The target is a RapZ C-terminal domain-containing protein from Streptomyces.

Target sequence: MEPIHLISFGYLHLPTGPDGQPVPPAADRIEDVRNRLRDPAAARDILDLDGFHPRVQDVVLNTLGARELLANLADYADLPAGPRRIAIGCAGGRHRACGLTEILARELRDRGRQVEIEHLHAHLPRVLKTPADTRTAHPEQETTR

Starting minibinder sequence: QPFYEQFPSRSEAHRALRAESRRRFEGEMAGRGIAPDTTRFEELFYDQGQRDPDFQALRRAPQ

Modelled complex:
């Protein structure tokens, strides 16, 4: 069976296209979780960790909706017309996108699938917030919208 | 010269470094009876990476 390619990325780090909008990586499914899964970095005890750390992965997995999303993506990947490339994006690409991608890869490998992973932005240091962001209380409050 | 300059991108350098570092670490941990995909293994691997100069340089590299 052909390998599935999983890509993680951060929308804040994407190149800008001709229309001034971020250009996501090429994929058959692009899953934008910025406003659909709570940002775990609001939990201060994991702020300085990234999505390779088991603590971050545990927090991400226990975020409301994360298990269901991962199950859906894994089942979609098994369909005859399923994707060969799935990209998961969050704001910075370090916590949600990286963690979800690692967890999904393990699930697909447990199902016997060959999986290739590309983490586009997980190697980057934490992005300091814009001046407006540094003046306001933070991601937890924004995710309640 | 920095490790990451051998690759077309920083993310490709990171993937290569992680793969090689993980392979070596899996070998060492097997001799200690610590299996991959366990919490203990992943925490130890993560901590080693935080202290690894090649990972540190990559994190500071220009994009």
């Amino acid at each position: 069976m052909e390998p599935i390619h999983l890509i993680s990325f951060g929308y804040l780090h994407l190149p800008t296209g001709p229309d001034g909008q971020p250009v996501p990586p090429a994929a058959d499914r692009i899953e934008d979780v910025r406003n659909r899964l709570r940002d775990p970095a609001a939990a201060r005890d994991i702020l300085d960790l990234d999505g390779f750390h088991p603590r971050v992965q545990d927090v991400v997995l226990n975020t409301l909706g994360a298990r269901e999303l991962l199950a859906n993506l894994a089942d979609y990947a098994d369909l005859p017309a399923g994707p060969r490339r799935i990209a998961i994006g969050c704001a910075g690409g370090r916590h949600r996108a990286c963690g979800l991608t690692e967890i999904l890869a393990r699930e697909l490998r447990d199902r016997g699938r060959q999986v290739e992973i590309e983490h586009l932005h997980a190697h980057l240091p934490r992005v300091l917030k814009t001046p407006a962001d540094t003046r306001t209380a933070h991601p937890e409050q924004e995710t309640t919208r | 010269q920095p490790f990451y300059e051998q690759f077309p991108s920083r993310s490709e350098a990171h993937r290569a470094l992680r793969a090689e570092s993980r392979r070596r670490f899996e070998g060492e941990m097997a001799g200690r009876g610590i299996a991959p995909d366990t919490t203990r293994f992943e925490e130890l691997f993560y901590d080693q990476g935080q202290r690894d100069p090649d990972f540190q340089a990559l994190r500071r590299a220009p994009q």

Every structure and effect described here is a computer prediction, not a measurement.

What does R10S+E43W do to the starting binder, the first parent? Its R10 rests against target H123, and its E43 against target P54.

Result: The candidate is predicted to bind much worse, with no reliable placement on the target. Serine may be too short to reach H123, or tryptophan too bulky beside P54.

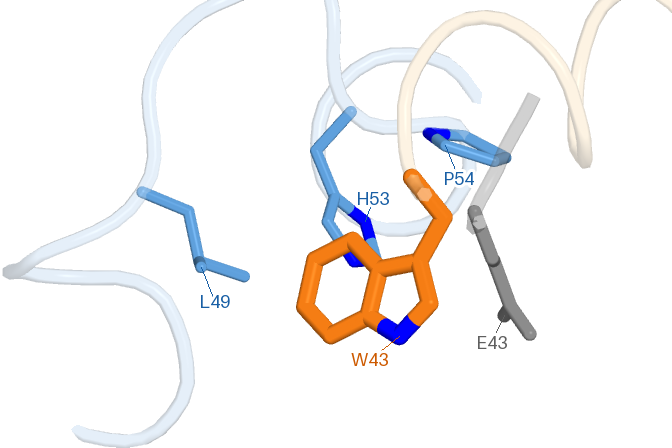
E43W near target L49, H53 and P54, with the old side chain gray, the new one orange and target residues blue. Each close-up shows one of several predicted models, with close polar atoms joined by dashes; the text goes by what most predictions agree on, which may be fewer bonds.

How does E42D+R59N fare? Binder E42 lies against target P54, while R59 only grazes target H123 and P125.

Result: Predicted binding is much worse, and the complex is uncertain. Both side chains get shorter and one loses its charge, but the parent's contacts do not show which change matters.

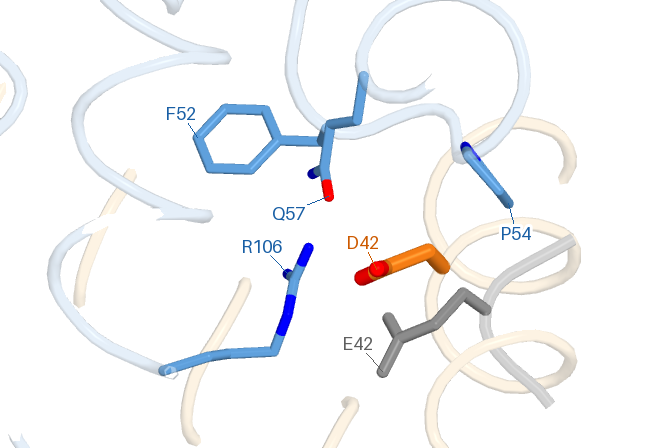
E42D with target F52, P54, Q57 and R106.

What about E12A+R40E? These binder residues, in the first and second helices, make no lasting contact with the target.

Result: This candidate is predicted to bind better and becomes the parent. Neither new residue engages the target, though binder H14 gains a contact with target A122. The effect may be indirect, perhaps through alanine's preference for helices or a changed spread of charge.

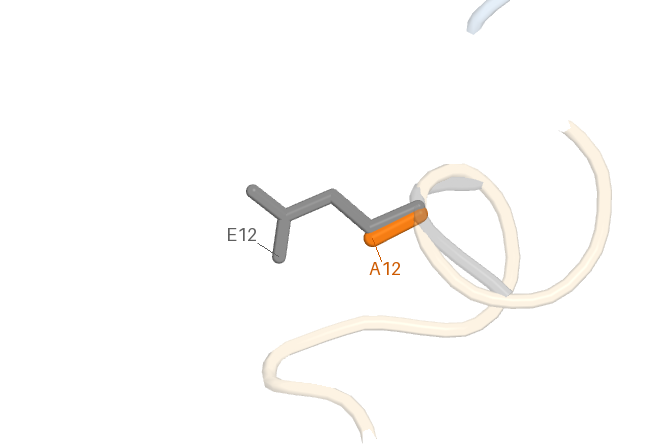
E12A, with no target residue close enough to draw.

What follows from S11H+H14F? In the binder's first helix, S11 touches target L120, and H14 sits against target F52, A122 and H123.

Result: It is predicted to bind much worse. H11 still meets L120, and F14 keeps F52 and H123 but loses A122. Binder R15 gains a salt bridge to target E118. The larger side chains may seat the helix less well, or histidine's polar ring may be missed at position 14.

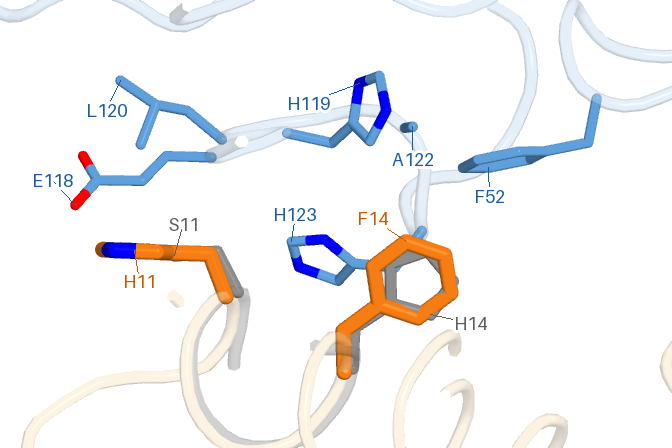
S11H+H14F with target F52, E118, L120, A122 and H123.

And S11Y+H14T? Again, binder S11 starts on target L120, and H14 on target F52, A122 and H123.

Result: Much worse binding is predicted, and the binder finds no clear position. Tyrosine could crowd a spot that suits serine, while threonine lacks histidine's reach and is less at home in a helix.

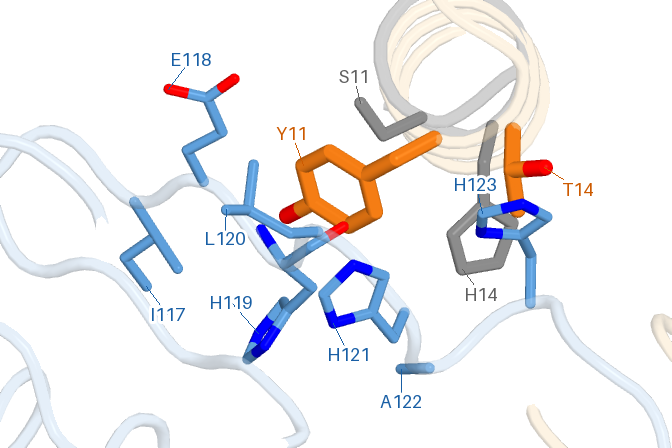
S11Y+H14T beside target residues I117 through H123.

What happens with H14P+Y46R? Binder H14 touches target F52, A122 and H123. Y46, in the second helix, nestles against target L49, D50, F52 and H53 and hydrogen-bonds to the D50 backbone.

Result: The candidate is predicted to bind much worse, with no dependable arrangement. Proline probably disrupts the first helix, and flexible arginine is unlikely to fill the target loop as an aromatic ring does.

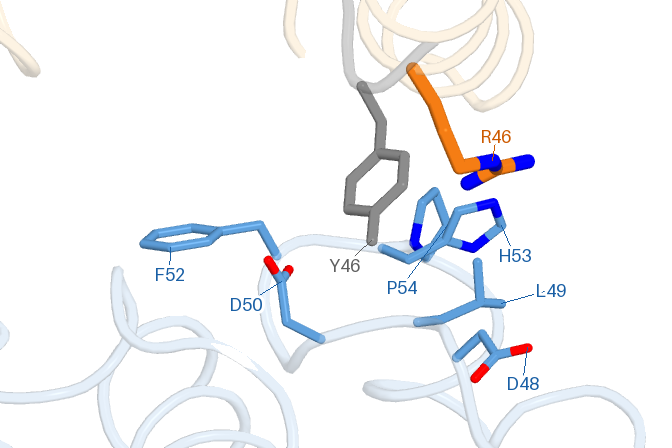
Y46R with target L49, D50, F52 and H53.

How does the binder respond to R15F+R18I? Its R15 forms a salt bridge with target E116, and its R18 lies on target F52.

Result: Predicted binding becomes much worse, and the placement is unresolved. Phenylalanine cannot make the salt bridge, and isoleucine, although hydrophobic, may not reach F52 as the long arginine does.

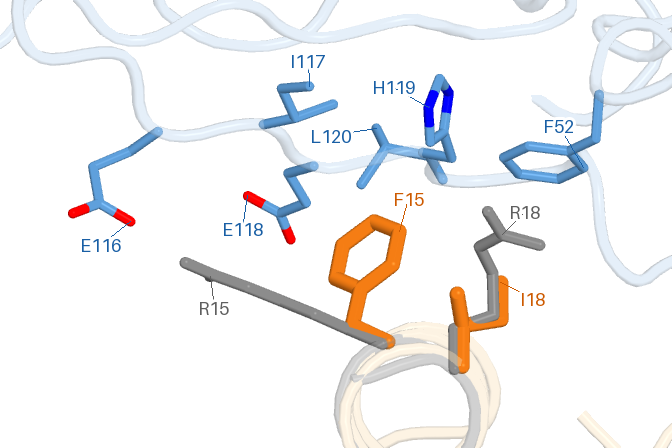
R15F+R18I with target F52, E116, I117 and E118.

What is the effect of R18V+Q63D? Binder R18 contacts target F52. Q63, at the binder's tail, hydrogen-bonds to target H123 and touches L124.

Result: This pair is predicted to bind much worse, leaving the complex ill-defined. Both replacements are shorter, so either could fall short of its partner.

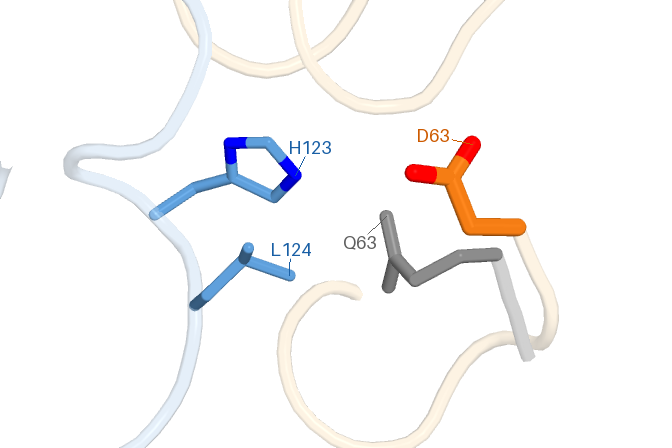
Q63D with target H123 and L124.

What does H14Q+Y46V do? Both original binder residues touch target F52. H14 also meets target A122 and H123, while Y46 meets target L49, D50 and H53.

Result: The prediction is for much worse binding, without a trustworthy placement. Two rings leave the F52 patch together, and valine also lacks the hydroxyl for a hydrogen bond to D50, so lost packing and bonding are plausible causes.

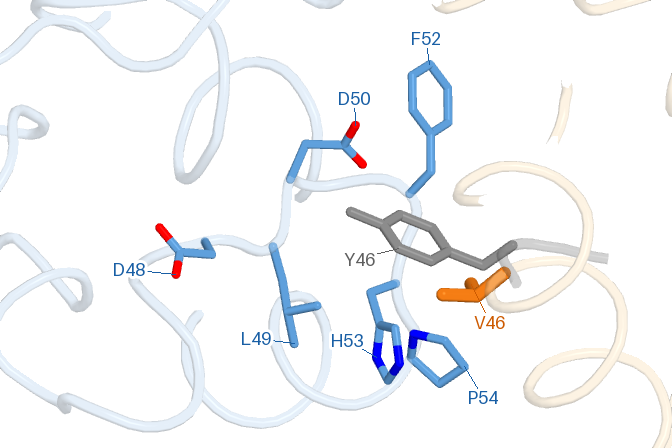
Y46V with target L49, D50, F52 and H53.

How does S11H+L58F compare with the parent? Binder S11 contacts target L120, and L58, in the third helix, leans on target H123.

Result: It is predicted to bind much worse, and no settled complex emerges. Every candidate that enlarges S11 has done poorly, which suggests limited room there, though each carries a second mutation.

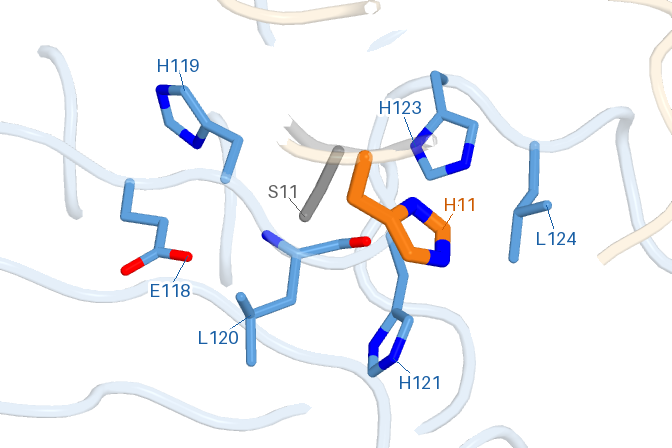
S11H with target E118, H119, L120 and H123.

What comes of R10K+R15H? Binder R10 lies against target H123, and R15 pairs with the charge of target E116.

Result: Binding is predicted to be much worse. K10 still touches H123, H15 exchanges the salt bridge for a hydrogen bond to the backbone of target I117, and binder H14 loses target A122. Lysine keeps the charge but lacks arginine's flat end group, which may suit the H123 ring.

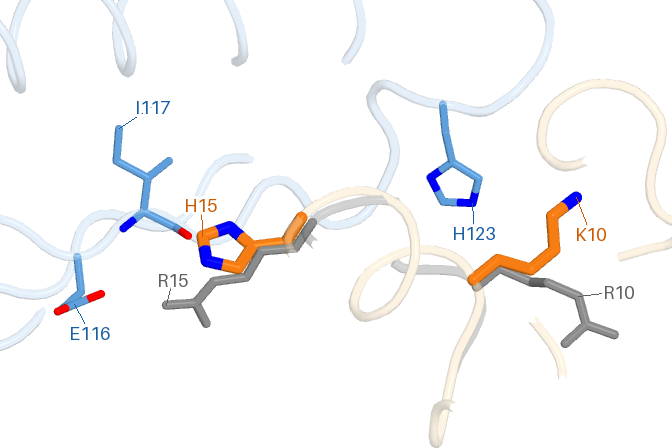
R10K+R15H with target E116, I117 and H123.

What about R18H+L58R? Binder R18 rests on target F52, and L58 on target H123.

Result: The candidate is predicted to bind much worse, with its position in doubt. Histidine shortens the reach toward F52, and arginine puts a charge where leucine offers a nonpolar surface. Either could be responsible.

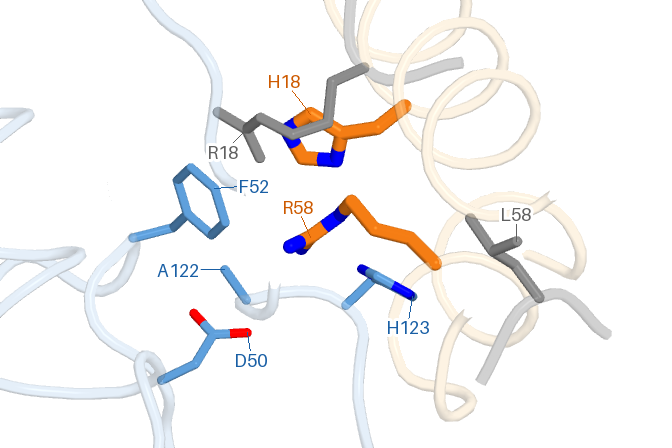
R18H+L58R with target D50, F52, A122 and H123.

What happens with R15E+E42D? Binder R15 has its salt bridge to target E116, and E42 touches target P54.

Result: The pair is predicted to bind better and becomes the parent. The binder shifts on the target. D42 stays on P54, and E15 settles against target I117, despite the like charge of target E102 nearby. Binder R18 gains a salt bridge to E102, R10 hydrogen-bonds to target H123, and S11 moves from target L120 to E118. H14 gives up target A122 and H123.

The new polar contacts may outweigh these losses, so the E116 bridge appears dispensable. E42D also featured in a poor candidate alongside R59N, so its partner mutation or the parent matters, and neither mutation here earns sole credit.

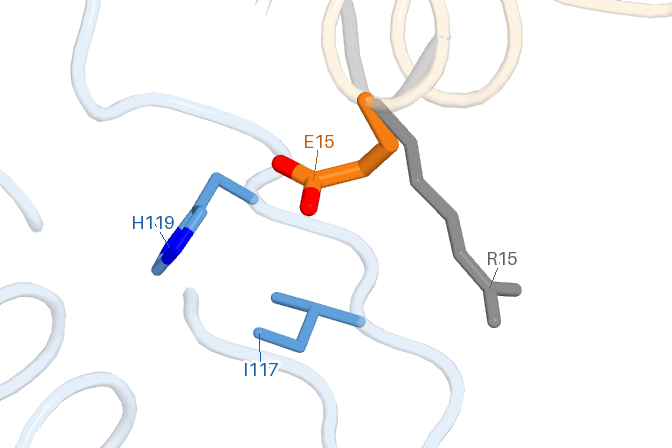
R15E with target I117 and H119.

How does H14Y+Y46F fare? Binder H14 now touches only target F52. Y46 lies against target L49, D50, F52 and H53, with hydrogen bonds to D50, including its backbone.

Result: Much worse binding is predicted, with no reliable placement. Phenylalanine keeps the ring but drops the hydroxyl, hinting that the bonds to D50 matter. Tyrosine at position 14 could equally be too large.

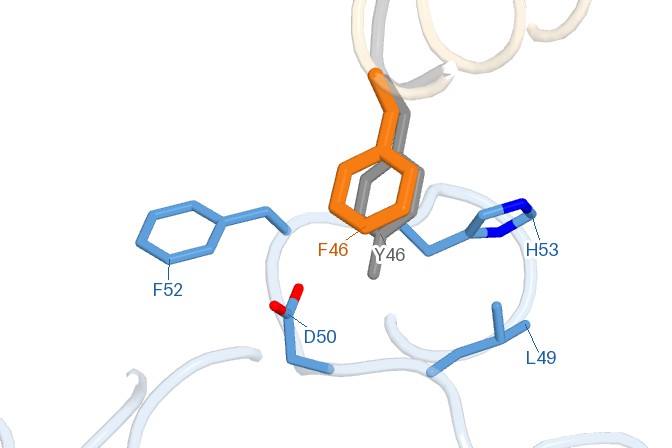
Y46F with target L49, D50, F52 and H53.

What does R18H+Y46T do? Binder R18 contacts target F52 and forms the salt bridge to E102, while Y46 fits into the target loop around D50.

Result: It is predicted to bind much worse, and the arrangement is uncertain. Mostly uncharged histidine is a poor partner for E102. Threonine has a hydroxyl, but probably cannot place it where tyrosine does.

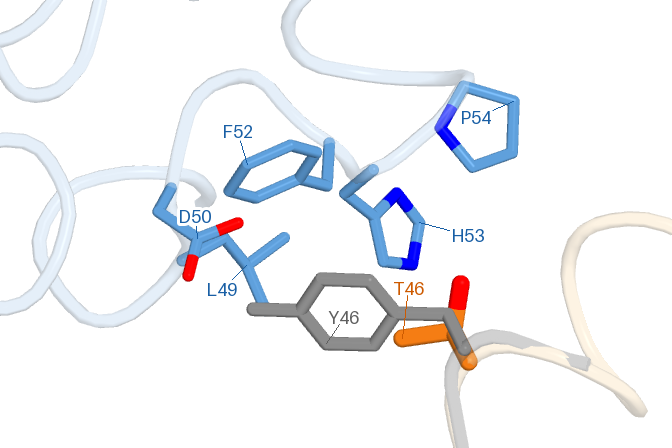
Y46T with target L49, D50, F52, H53 and P54.

What follows from R59F+R60E? In the binder's third helix, R59 just brushes target H123, and R60 has no persistent target contact.

Result: Predicted binding is much worse. F59 presses against H123 and E60 stays out of contact. Binder E15 gains a salt bridge to target R109, but R10 loses its hydrogen bond to H123. The new ring may disturb that bond, or removing two positive charges may be unfavorable.

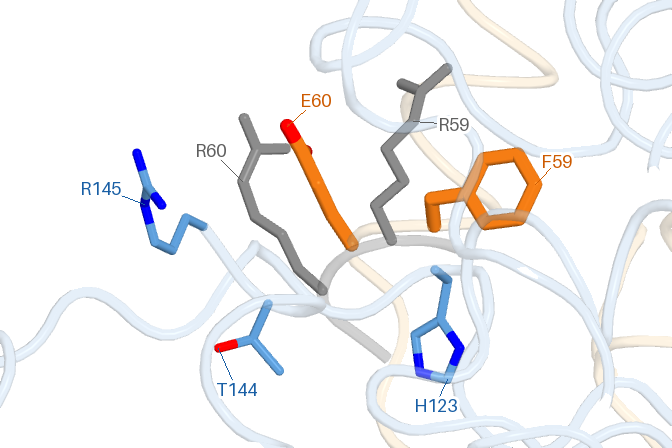
R59F+R60E with target H123, T144 and R145.

And R60L+Q63E? Binder R60 makes no lasting target contact, and Q63 only skims target L120 and H123.

Result: The candidate is predicted to bind worse, though less severely. L60 remains off the interface, and E63 gains a hydrogen bond to H123. These contacts do not explain the decline.

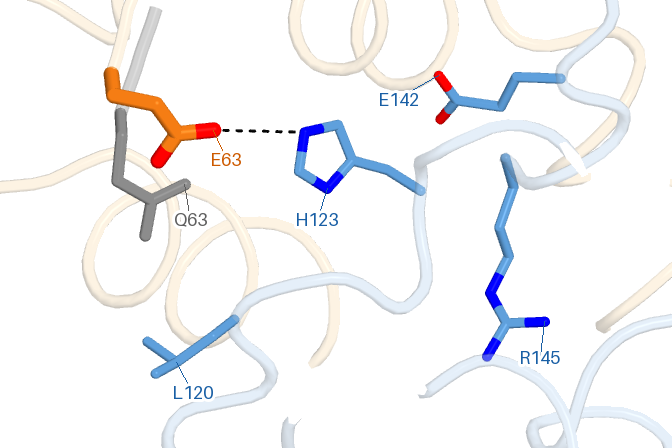
Q63E with target L120, H123, E142 and R145.

The best design carries E12A+R15E+R40E+E42D. It is predicted to bind much better than the starting binder, and its interface is modelled with confidence.

Final sequence: QPFYEQFPSRSAAHEALRAESRRRFEGEMAGRGIAPDTTEFDELFYDQGQRDPDFQALRRAPQ

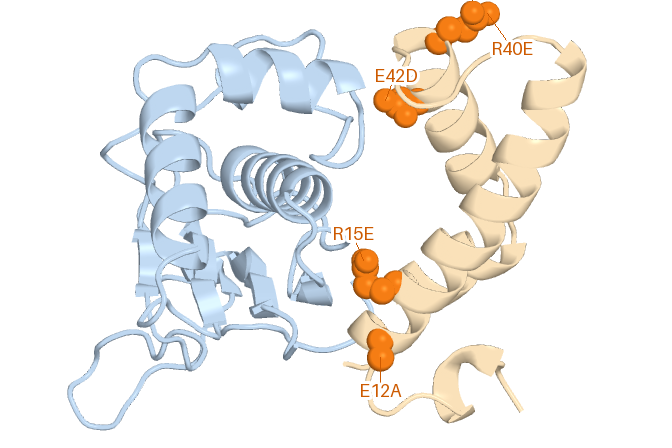
The final complex, with the target pale blue, the binder pale orange and side chains that differ from the start as orange spheres.

The predictions favor a binder that surrounds target F52 with H14, R18 and Y46. That means a modest polar ring at 14, a long positive side chain at 18 that also reaches target E102, and a ring with a hydroxyl at 46 for target D50. They also favor arginine at 10 for target H123 and a small serine at 11 beside target E118 and the H119 backbone. Acidic residues are accommodated at 15, against target I117, and at 42 and 43, against target P54.

The predictions argue against enlarging S11, shortening R18, replacing H14 or Y46, and trading away the arginines at 59 and 60, even where a new contact appears. Because every candidate changes two residues, these preferences are inferences from pairs.